Target, a plasmid stabilization protein from Actinomycetes: MTYTVRVTSAARRQIRKLPRDGQERVLAVLSLLADEPRPPASKKLTGRSAWRVRTGNWRVIYEIHDDELLIMVIAAGNRRDVYRG

Starting antibody Fv: VH: EVQLVQSGAEVKKPGESLKISCKGSGYSFIFHSIGWVRQMPGKGLEWMGIINPRSSNTRYSPSFQGQVTISADKSITTAYLQWSSLKASDTAMYYCARSHNQFIPNFPHWGQGTLVTVSS VL: DIVMTQTPLSSPVTLGQPASISCRSSQSSPYSNKEMLVYWLQQRPGQPPRLLIYENSNRASGVPDRFSGSGAGTDFTLKISRVEAEDVGVYYCMQDLYDPLTFGGGTKVEIK

Predicted complex (target, then binder):
């Protein structure tokens, strides 16, 4: 079962600012999320209807919409930047 | 150099089937989606749908859902647009376009177009 | 569906003079950041579309700097600072944040 992955405008800007290897790592983890929305490296964020997955020093924040088979990527970046409000 | 080469122009009758192709080269085929865009004579652009060749995940515009089939064969780096039964209203130019990446479907690269003419 | 409304439908311009094309989306981004992303395409007579501007204001590779994009919210503009003969064609705006992907109706730029 494969989910559709969509990327918000904010997350697209954040991915674009990453170094090339960071961009490749983030895109690779998005491919894995399409097949496994809740991989072992993921964590549901307290007080939010969102999830976080790690890849190296990079973090991806996303929503899972199981009834639509949809993953919405809402943020991506290093640990410090991704959690900042 | 990224290239998208489409199959040649087609002249068909209503009710016939048709499969047109879009062969990609100069890039890694499975890391970019291929979209299809219709342009009716003298009209603007209409998005028909898009395929991720790595996963075969395919999304359609509601206007084209059930009207066409989008597919890809990654072993020959080719995407396809297919009708089971053409109508005269399918007469148009059809473009394939390659996305920025698998997940951001804007189109920096376009094929040359395939003219499909459907007439009695 | 997000409707992209372009004005004007036709823009006859004296060679060397500026041109300005407007695109309005029927809503802002459907996501929390509220930023719509707009792309501009050029279609010269008899040619496929060509990407000019991505994500509101970034010029695509090989696009001359006389082309500029701007805008925010629901209102976006493509400007050609000095129209040249090769700029004749139809210009489309496009959004890719919402399915279905949608294009504006096009603006024909021509030399008068």
């Amino acid at each position: 079962m494969t989910y559709t992955v969509r990327v918000t405008s904010a997350a697209r800007r954040q991915i674009r600012k990453l170094p090339r290897d960071g961009q490749e790592r983030v895109l690779a983890v998005l491919s894995l999320l399409a097949d496994e929305p809740r991989p072992p490296a993921s964590k549901k964020l307290t007080g939010r209807s969102a999830w976080r997955v790690r890849t190296g020093n990079w973090r991806v924040i996303y929503e899972i919409h199981d009834d639509e088979l949809l993953i919405m990527v809402i943020a991506a970046g290093n640990r410090r930047d991704v959690y900042r409000g | 150099e990224v290239q998208l080469v489409q199959s040649g122009a087609e002249v068909k009758k209503p009710g016939e089937s048709l499969k047109i192709s879009c062969k990609g080269s100069g890039y890694s085929f499975i890391f970019h989606s291929i979209g299809w865009v219709r342009q009716m004579p003298g009209k603007g652009l209409e998005w028909m749908g898009i395929i991720n060749p790595r996963s075969s995940n395919t999304r359609y515009s509601p206007s084209f859902q059930g009207q066409v089939t989008i597919s890809a064969d990654k072993s020959i780096t080719t995407a396809y647009l297919q009708w089971s039964s053409l109508k005269a209203s399918d007469t148009a130019m059809y473009y394939c376009a390659r996305s920025h990446n698998q997940f951001i479907p804007n189109f920096p690269h376009w094929g040359q177009g395939t003219l499909v003419t459907v007439s009695s | 569906d997000i409707v992209m409304t372009q004005t004007p439908l036709s823009s006859p311009v004296t060679l060397g003079q500026p041109a300005s094309i407007s695109c309005r989306s029927s809503q802002s981004s459907p996501y929390s950041n509220k930023e719509m992303l707009v792309y501009w395409l050029q279609q010269r007579p008899g040619q496929p579309p060509r990407l000019l501007i991505y994500e509101n204001s970034n010029r695509a590779s090989g696009v001359p700097d006389r082309f500029s994009g701007s805008g925010a919210g629901t209102d976006f503009t493509l400007k050609i600072s000095r129209v040249e003969a090769e700029d004749v064609g139809v210009y489309y705006c496009m959004q890719d944040l919402y399915d279905p992907l949608t294009f504006g109706g096009g603006t024909k730029v021509e030399i008068k």

Binder residues carry H: or L: for the heavy or light chain, target residues have no prefix, and numbering is sequential along each chain. Structures and binding effects alike were predicted by computation, with nothing measured experimentally.

The site had two distinct surfaces. On the basic one, R6, R12, R13 and R16 formed salt bridges with L:D99, L:D96, L:E35 and L:E55, respectively. On the largely hydrophobic one, CDR-H3 laid H:F103 against V5, L30 and S31, and H:N101 against L27. Each round mutated the best design so far, the parent.

## Round 1

L:N33H and L:E35Q changed two CDR-L1 residues that hydrogen-bonded to S9, the glutamate also pairing with R13. Relative to the parent, predicted binding deteriorated. The variant could not be placed reliably, so losing the salt bridge is only a plausible explanation.

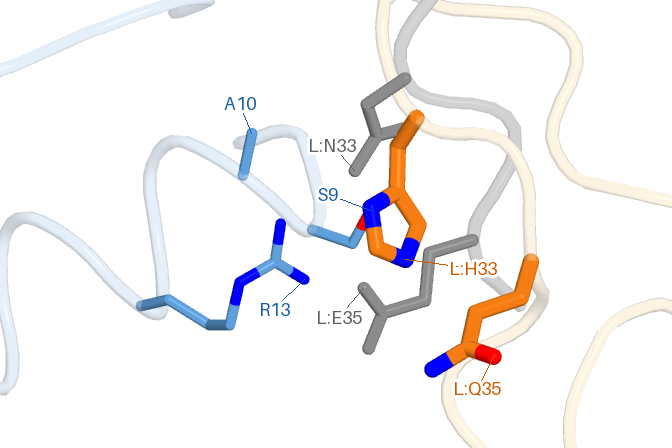
L:N33H and L:E35Q laid onto the parent's pose, with old side chains gray, new ones orange, and target S9, A10 and R13 blue. The close-ups each come from a single predicted structure, whose polar contacts are dashed; a bond that most other predictions lack is treated as absent in the text.

## Round 2

L:D96N neutralized a CDR-L3 aspartate that paired with R12 and made a backbone hydrogen bond to R6. The model left the interface about as strong, and the parent stayed. Asparagine hydrogen-bonded to R12, perhaps compensating for the missing charge.

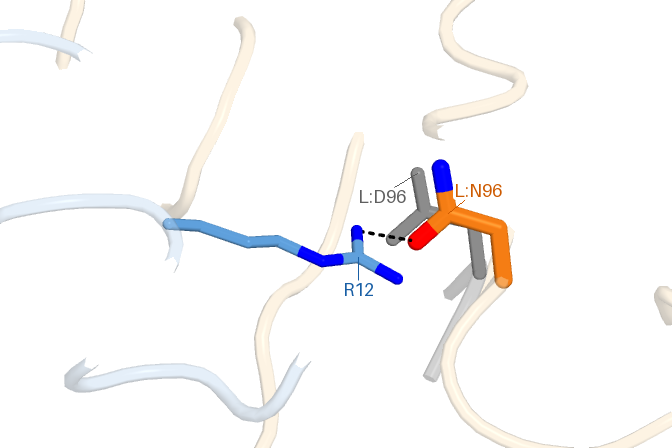
L:D96N beside target R12.

## Round 3

L:E35M removed the acid contacting S9 and R13, while L:L37N replaced a leucine resting on S9 and R12. Together they produced a predicted loss in binding. No trustworthy pose emerged, although a lost L:E35 charge was common to this round and the first.

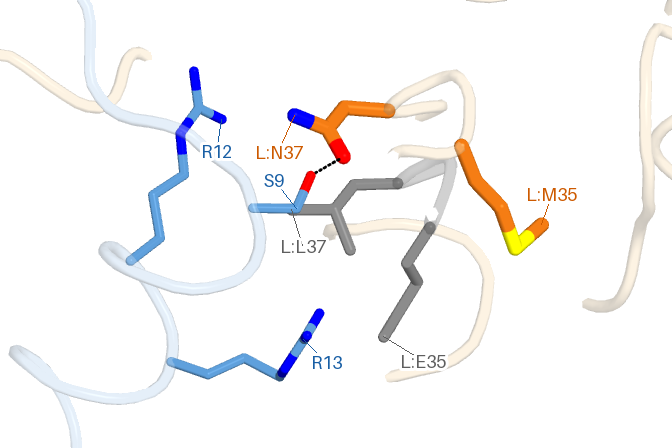
L:E35M and L:L37N with target S9, R12 and R13.

## Round 4

In CDR-H3, H:Q102P replaced a glutamine grazing S31, and H:I104F enlarged an isoleucine lying against R12. Computed binding deteriorated. Without a dependable pose, backbone restriction by proline and crowding by phenylalanine both remained conjecture.

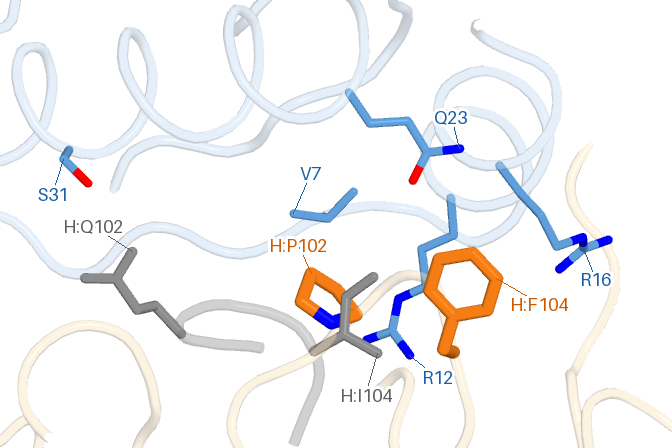
H:Q102P and H:I104F laid onto the parent's pose, with target V7, R12, R16, Q23 and S31.

## Round 5

H:R54L in CDR-H2 and H:Q102L in CDR-H3 replaced polar residues that scarcely reached S31. The modelled interface strengthened greatly, and this variant became the parent.

The pose shifted, with H:L54 settling on A28 and H:L102 on L27. H:F31 gained packing against E24 and L27, and H:N52 a hydrogen bond to S31, while L:N33 lost its bond to S9. Leucines probably suited this helix's nonpolar face better, though their contributions were not separated here.

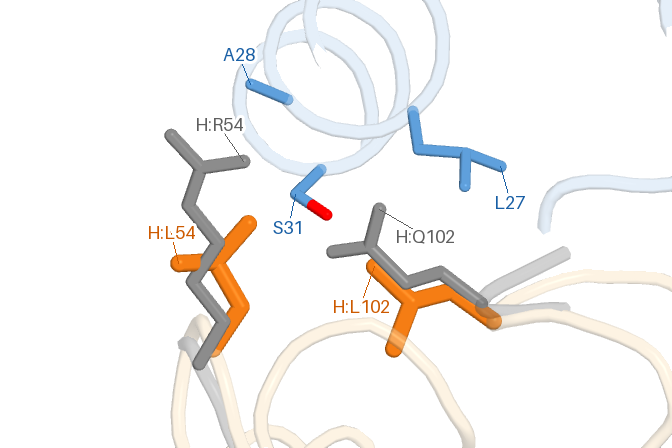
H:R54L and H:Q102L with target L27, A28 and S31, the old binder laid onto the new pose.

## Round 6

H:S55N lengthened a CDR-H2 serine at the fringe of S31. It produced no net change in predicted binding and was not kept. Asparagine bonded to the S31 backbone while L:E35 lost packing on S9, possibly an even trade.

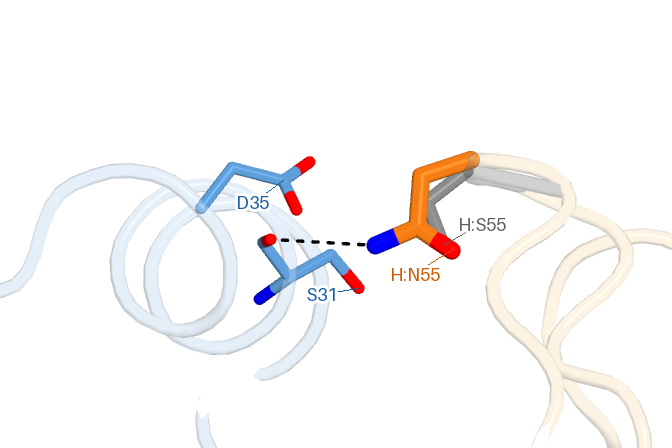
H:S55N near target S31 and D35.

## Round 7

H:L54T put a smaller, more polar residue in place of the leucine covering A28. Predicted binding deteriorated sharply. Threonine held no stable contact, H:F31 left L27, and the hydrogen bonds from H:N52 to S31 and H:N57 to D35 disappeared. The leucine, which stayed, apparently helped seat its neighbours on the helix.

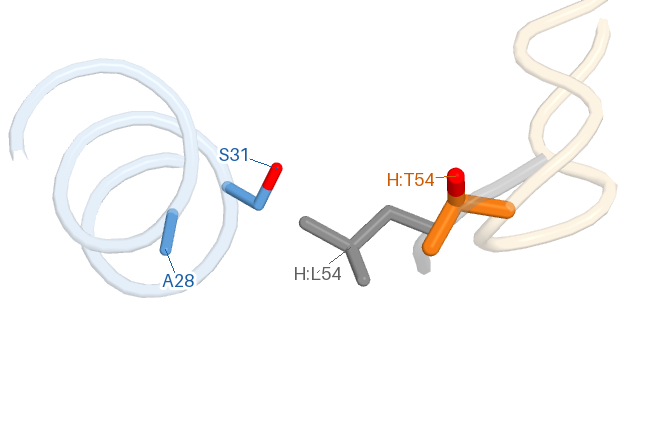
H:L54T with target A28 and S31.

## Round 8

L:Y98K replaced a CDR-L3 tyrosine that only brushed R6. The model showed a stronger interface, and the lysine was carried forward.

It too hardly met R6, so local contacts did not explain the gain. CDR-L1 may have mattered: L:Y31 now packed against E68, L:K34 against R6, and L:N33 bonded to E63, while L:E35 and L:L37 lost packing on S9.

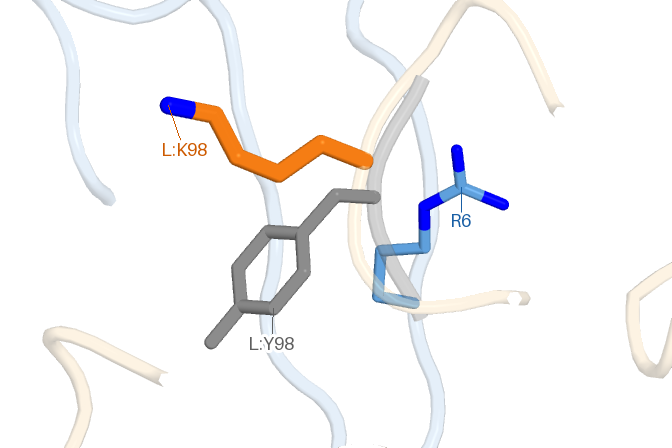
L:Y98K beside target R6.

## Round 9

H:H100E replaced a CDR-H3 histidine marginally touching R16, and L:N33R the asparagine bonded to E63. The pair produced a predicted gain in binding and entered the parent.

H:E100 formed a salt bridge with R16. L:R33 formed another with E63 and lay against I74, though near the like-charged R48. Charge pairing probably helped, but either mutation could have been responsible.

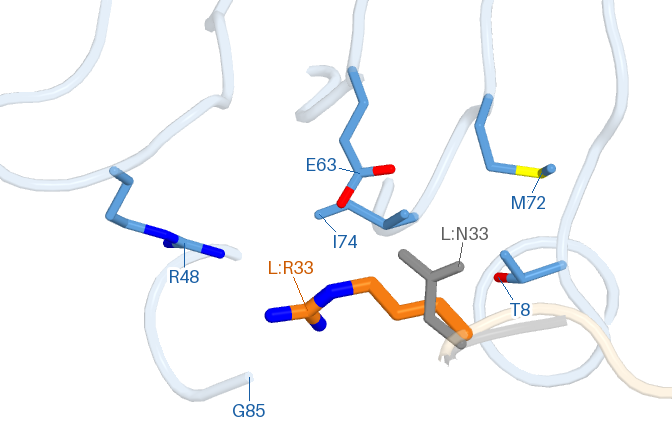
L:N33R with target T8, R48, E63, M72, I74 and G85.

## Round 10

L:Y39F removed a CDR-L1 hydroxyl that hydrogen-bonded to R12. Predicted binding persisted essentially unchanged, and tyrosine stayed. Phenylalanine made no lasting contact, suggesting that R12 had enough other partners.

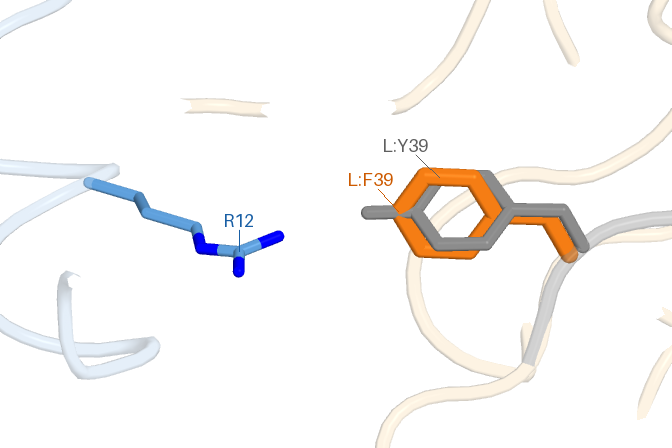
L:Y39F beside target R12.

## Round 11

L:K34Y replaced a lysine lying against R6 and M72, close to the positive R12. The modelled interface held its strength, and lysine stayed. Tyrosine kept that packing, added V7 and T8, and hydrogen-bonded to R12. The contacts did not explain why this brought no benefit.

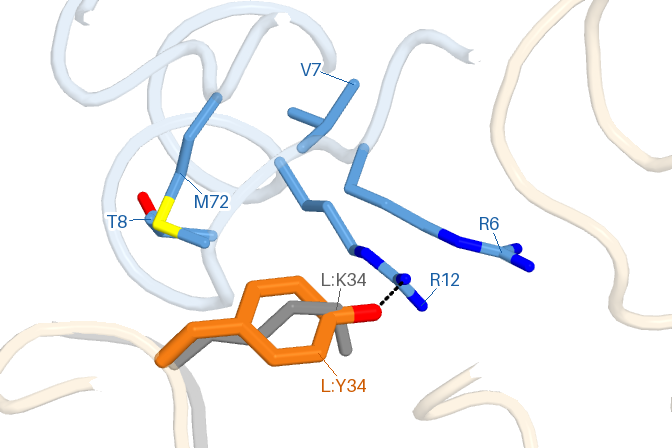
L:K34Y among target R6, V7, T8, R12 and M72.

## Round 12

H:L102P replaced the leucine on L27, and L:K34G deleted the side chain on R6 and M72. Introduced into the parent, they produced a computed loss in binding.

Proline still touched L27, but glycine held nothing steadily. H:N57 lost packing on T2 and L:Y31 on E68, although L:D96 gained bonds to R6. Lost packing or altered flexibility in either loop could have been the cause.

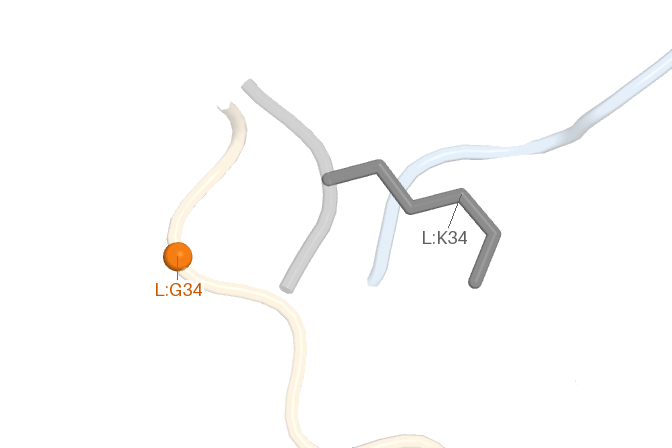
L:K34G, with the old binder laid onto the new pose and no target residue near enough to draw.

## Round 13

H:P105Y replaced a CDR-H3 proline skimming R12, and L:R33N reverted the arginine contacting E63 and I74. Predicted binding was about the same, and the parent stood.

Tyrosine merely grazed V5 and R6, asparagine hydrogen-bonded to E63, and L:L97 lost its backbone bond to R6. This hinted that H:E100 mattered more in round 9, though the accompanying tyrosine clouded the comparison.

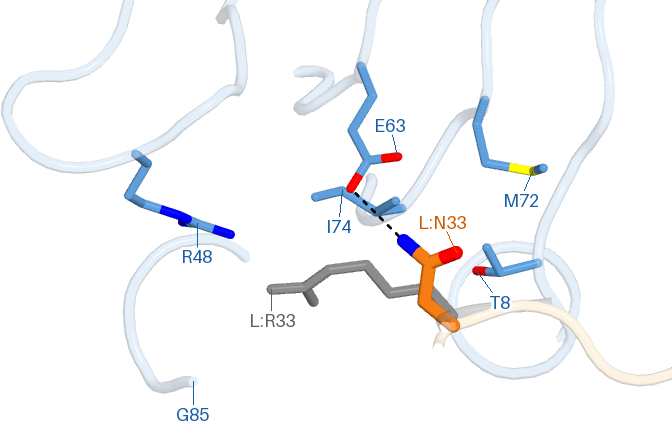
L:R33N with target T8, R48, E63, M72, I74 and G85.

## Round 14

H:F31M exchanged the CDR-H1 ring resting on E24 and L27 for a flexible chain. The model rated the interface about equal, and phenylalanine stayed. Methionine covered the same residues, suggesting that nonpolar bulk sufficed, although the backbone bond from L:L97 to R6 again vanished.

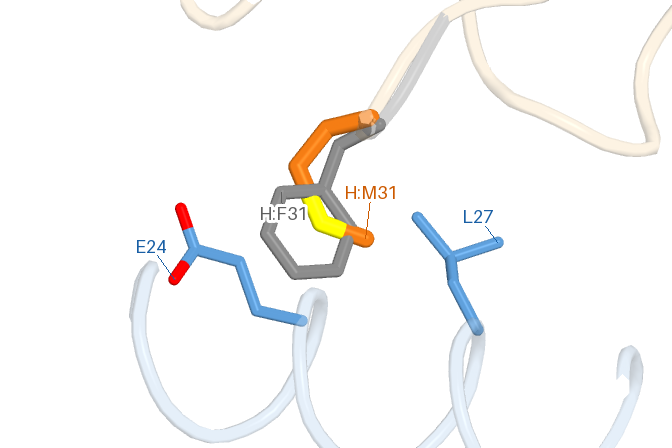
H:F31M with target E24 and L27.

## Round 15

L:Y54F altered a framework tyrosine at the edge of R16. It produced no net change in computed binding and was set aside. Phenylalanine remained equally peripheral, and L:L97 once more lost its bond to R6, apparently at little cost.

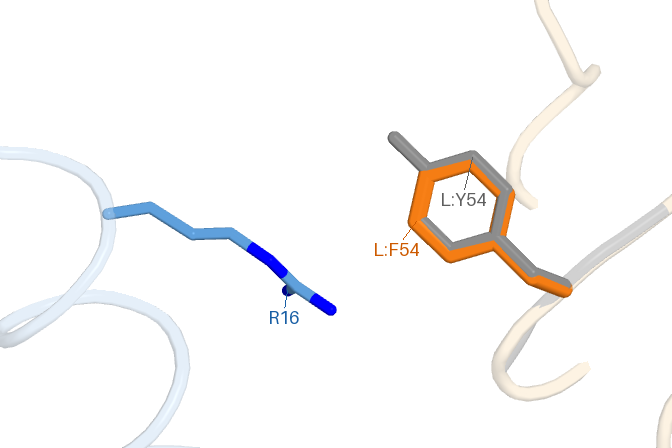
L:Y54F beside target R16.

## Round 16

H:N57Q lengthened a CDR-H2 residue contacting T2 and D35, and L:R33K swapped the base on E63 and I74. Expected binding held level, leaving the parent in place. Both preserved those contacts, which probably explained the tie, although glutamine added a bond to the S31 backbone and lysine avoided R48.

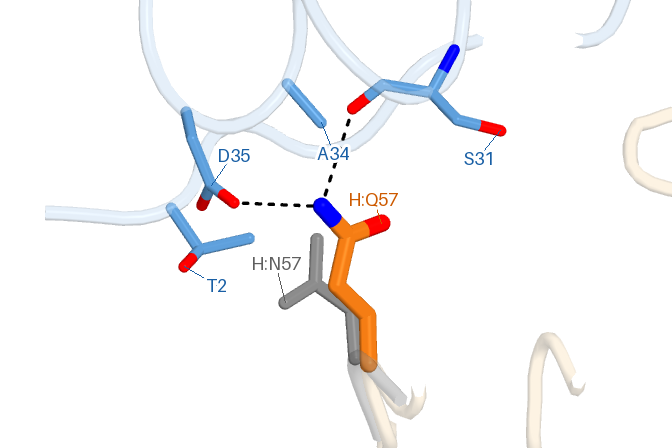
H:N57Q with target T2, S31, A34 and D35.

## Round 17

H:N57Y and H:I104W put aromatics in place of the asparagine on T2 and D35 and the isoleucine on R12. The modelled interface weakened.

Tyrosine kept T2 but lost the D35 hydrogen bond, while tryptophan spread over V7, R12, I15 and R16. Either the missing bond or excess bulk may have hurt; round 4 had also placed an aromatic at H:104.

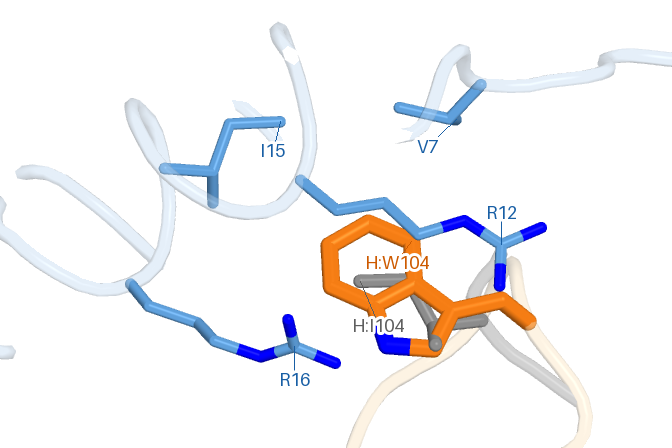
H:I104W among target V7, R12, I15 and R16.

## Round 18

L:R33I and L:D99T removed the charges paired with E63 and R6, respectively. They produced no net change in predicted binding and were not retained.

Isoleucine lay against T8, M72 and I74, and threonine hydrogen-bonded to R6. H:R59 bonded to T4 and no longer crowded the like-charged R6. These gains plausibly offset the lost salt bridges.

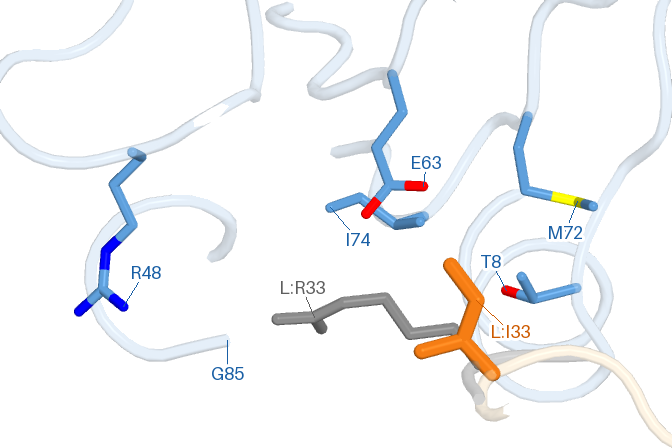
L:R33I with target T8, R48, E63, M72, I74 and G85.

## The best-ranked design

The round 9 variant ranked highest, with predicted binding far better than the start. It carried H:R54L, H:H100E, H:Q102L, L:N33R and L:Y98K.

Its sequence: VH: EVQLVQSGAEVKKPGESLKISCKGSGYSFIFHSIGWVRQMPGKGLEWMGIINPLSSNTRYSPSFQGQVTISADKSITTAYLQWSSLKASDTAMYYCARSENLFIPNFPHWGQGTLVTVSS VL: DIVMTQTPLSSPVTLGQPASISCRSSQSSPYSRKEMLVYWLQQRPGQPPRLLIYENSNRASGVPDRFSGSGAGTDFTLKISRVEAEDVGVYYCMQDLKDPLTFGGGTKVEIK

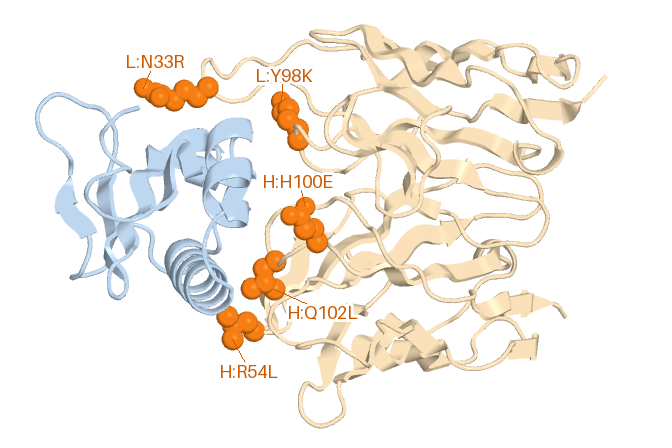
The whole final complex, target pale blue and binder pale orange, with side chains differing from the start as orange spheres.

## What this target wants

The predictions favored nonpolar cover for the target's E24 to S31 helix. Leucine at H:54, against A28, had the clearest support. H:L102 and phenylalanine or methionine at H:31 covered L27, alongside H:N101 and H:F103, which were never varied.

On the basic surface, the favored design set H:E100 and L:E55 against R16, and L:E55 and L:D96 against R12, although neutral hydrogen-bonding residues served at L:96 and L:99. Lysine was preferred to tyrosine at L:98, seemingly indirectly. L:33 accepted basic, amide or aliphatic side chains near E63 and I74.

The predictions argued most strongly against threonine at H:54. From paired mutations only, they also cautioned against proline at H:102, aromatics at H:104 or H:57, glycine at L:34, and giving up the L:E35 acid or L:L37 packing. Extra contacts alone did not reliably improve predicted binding.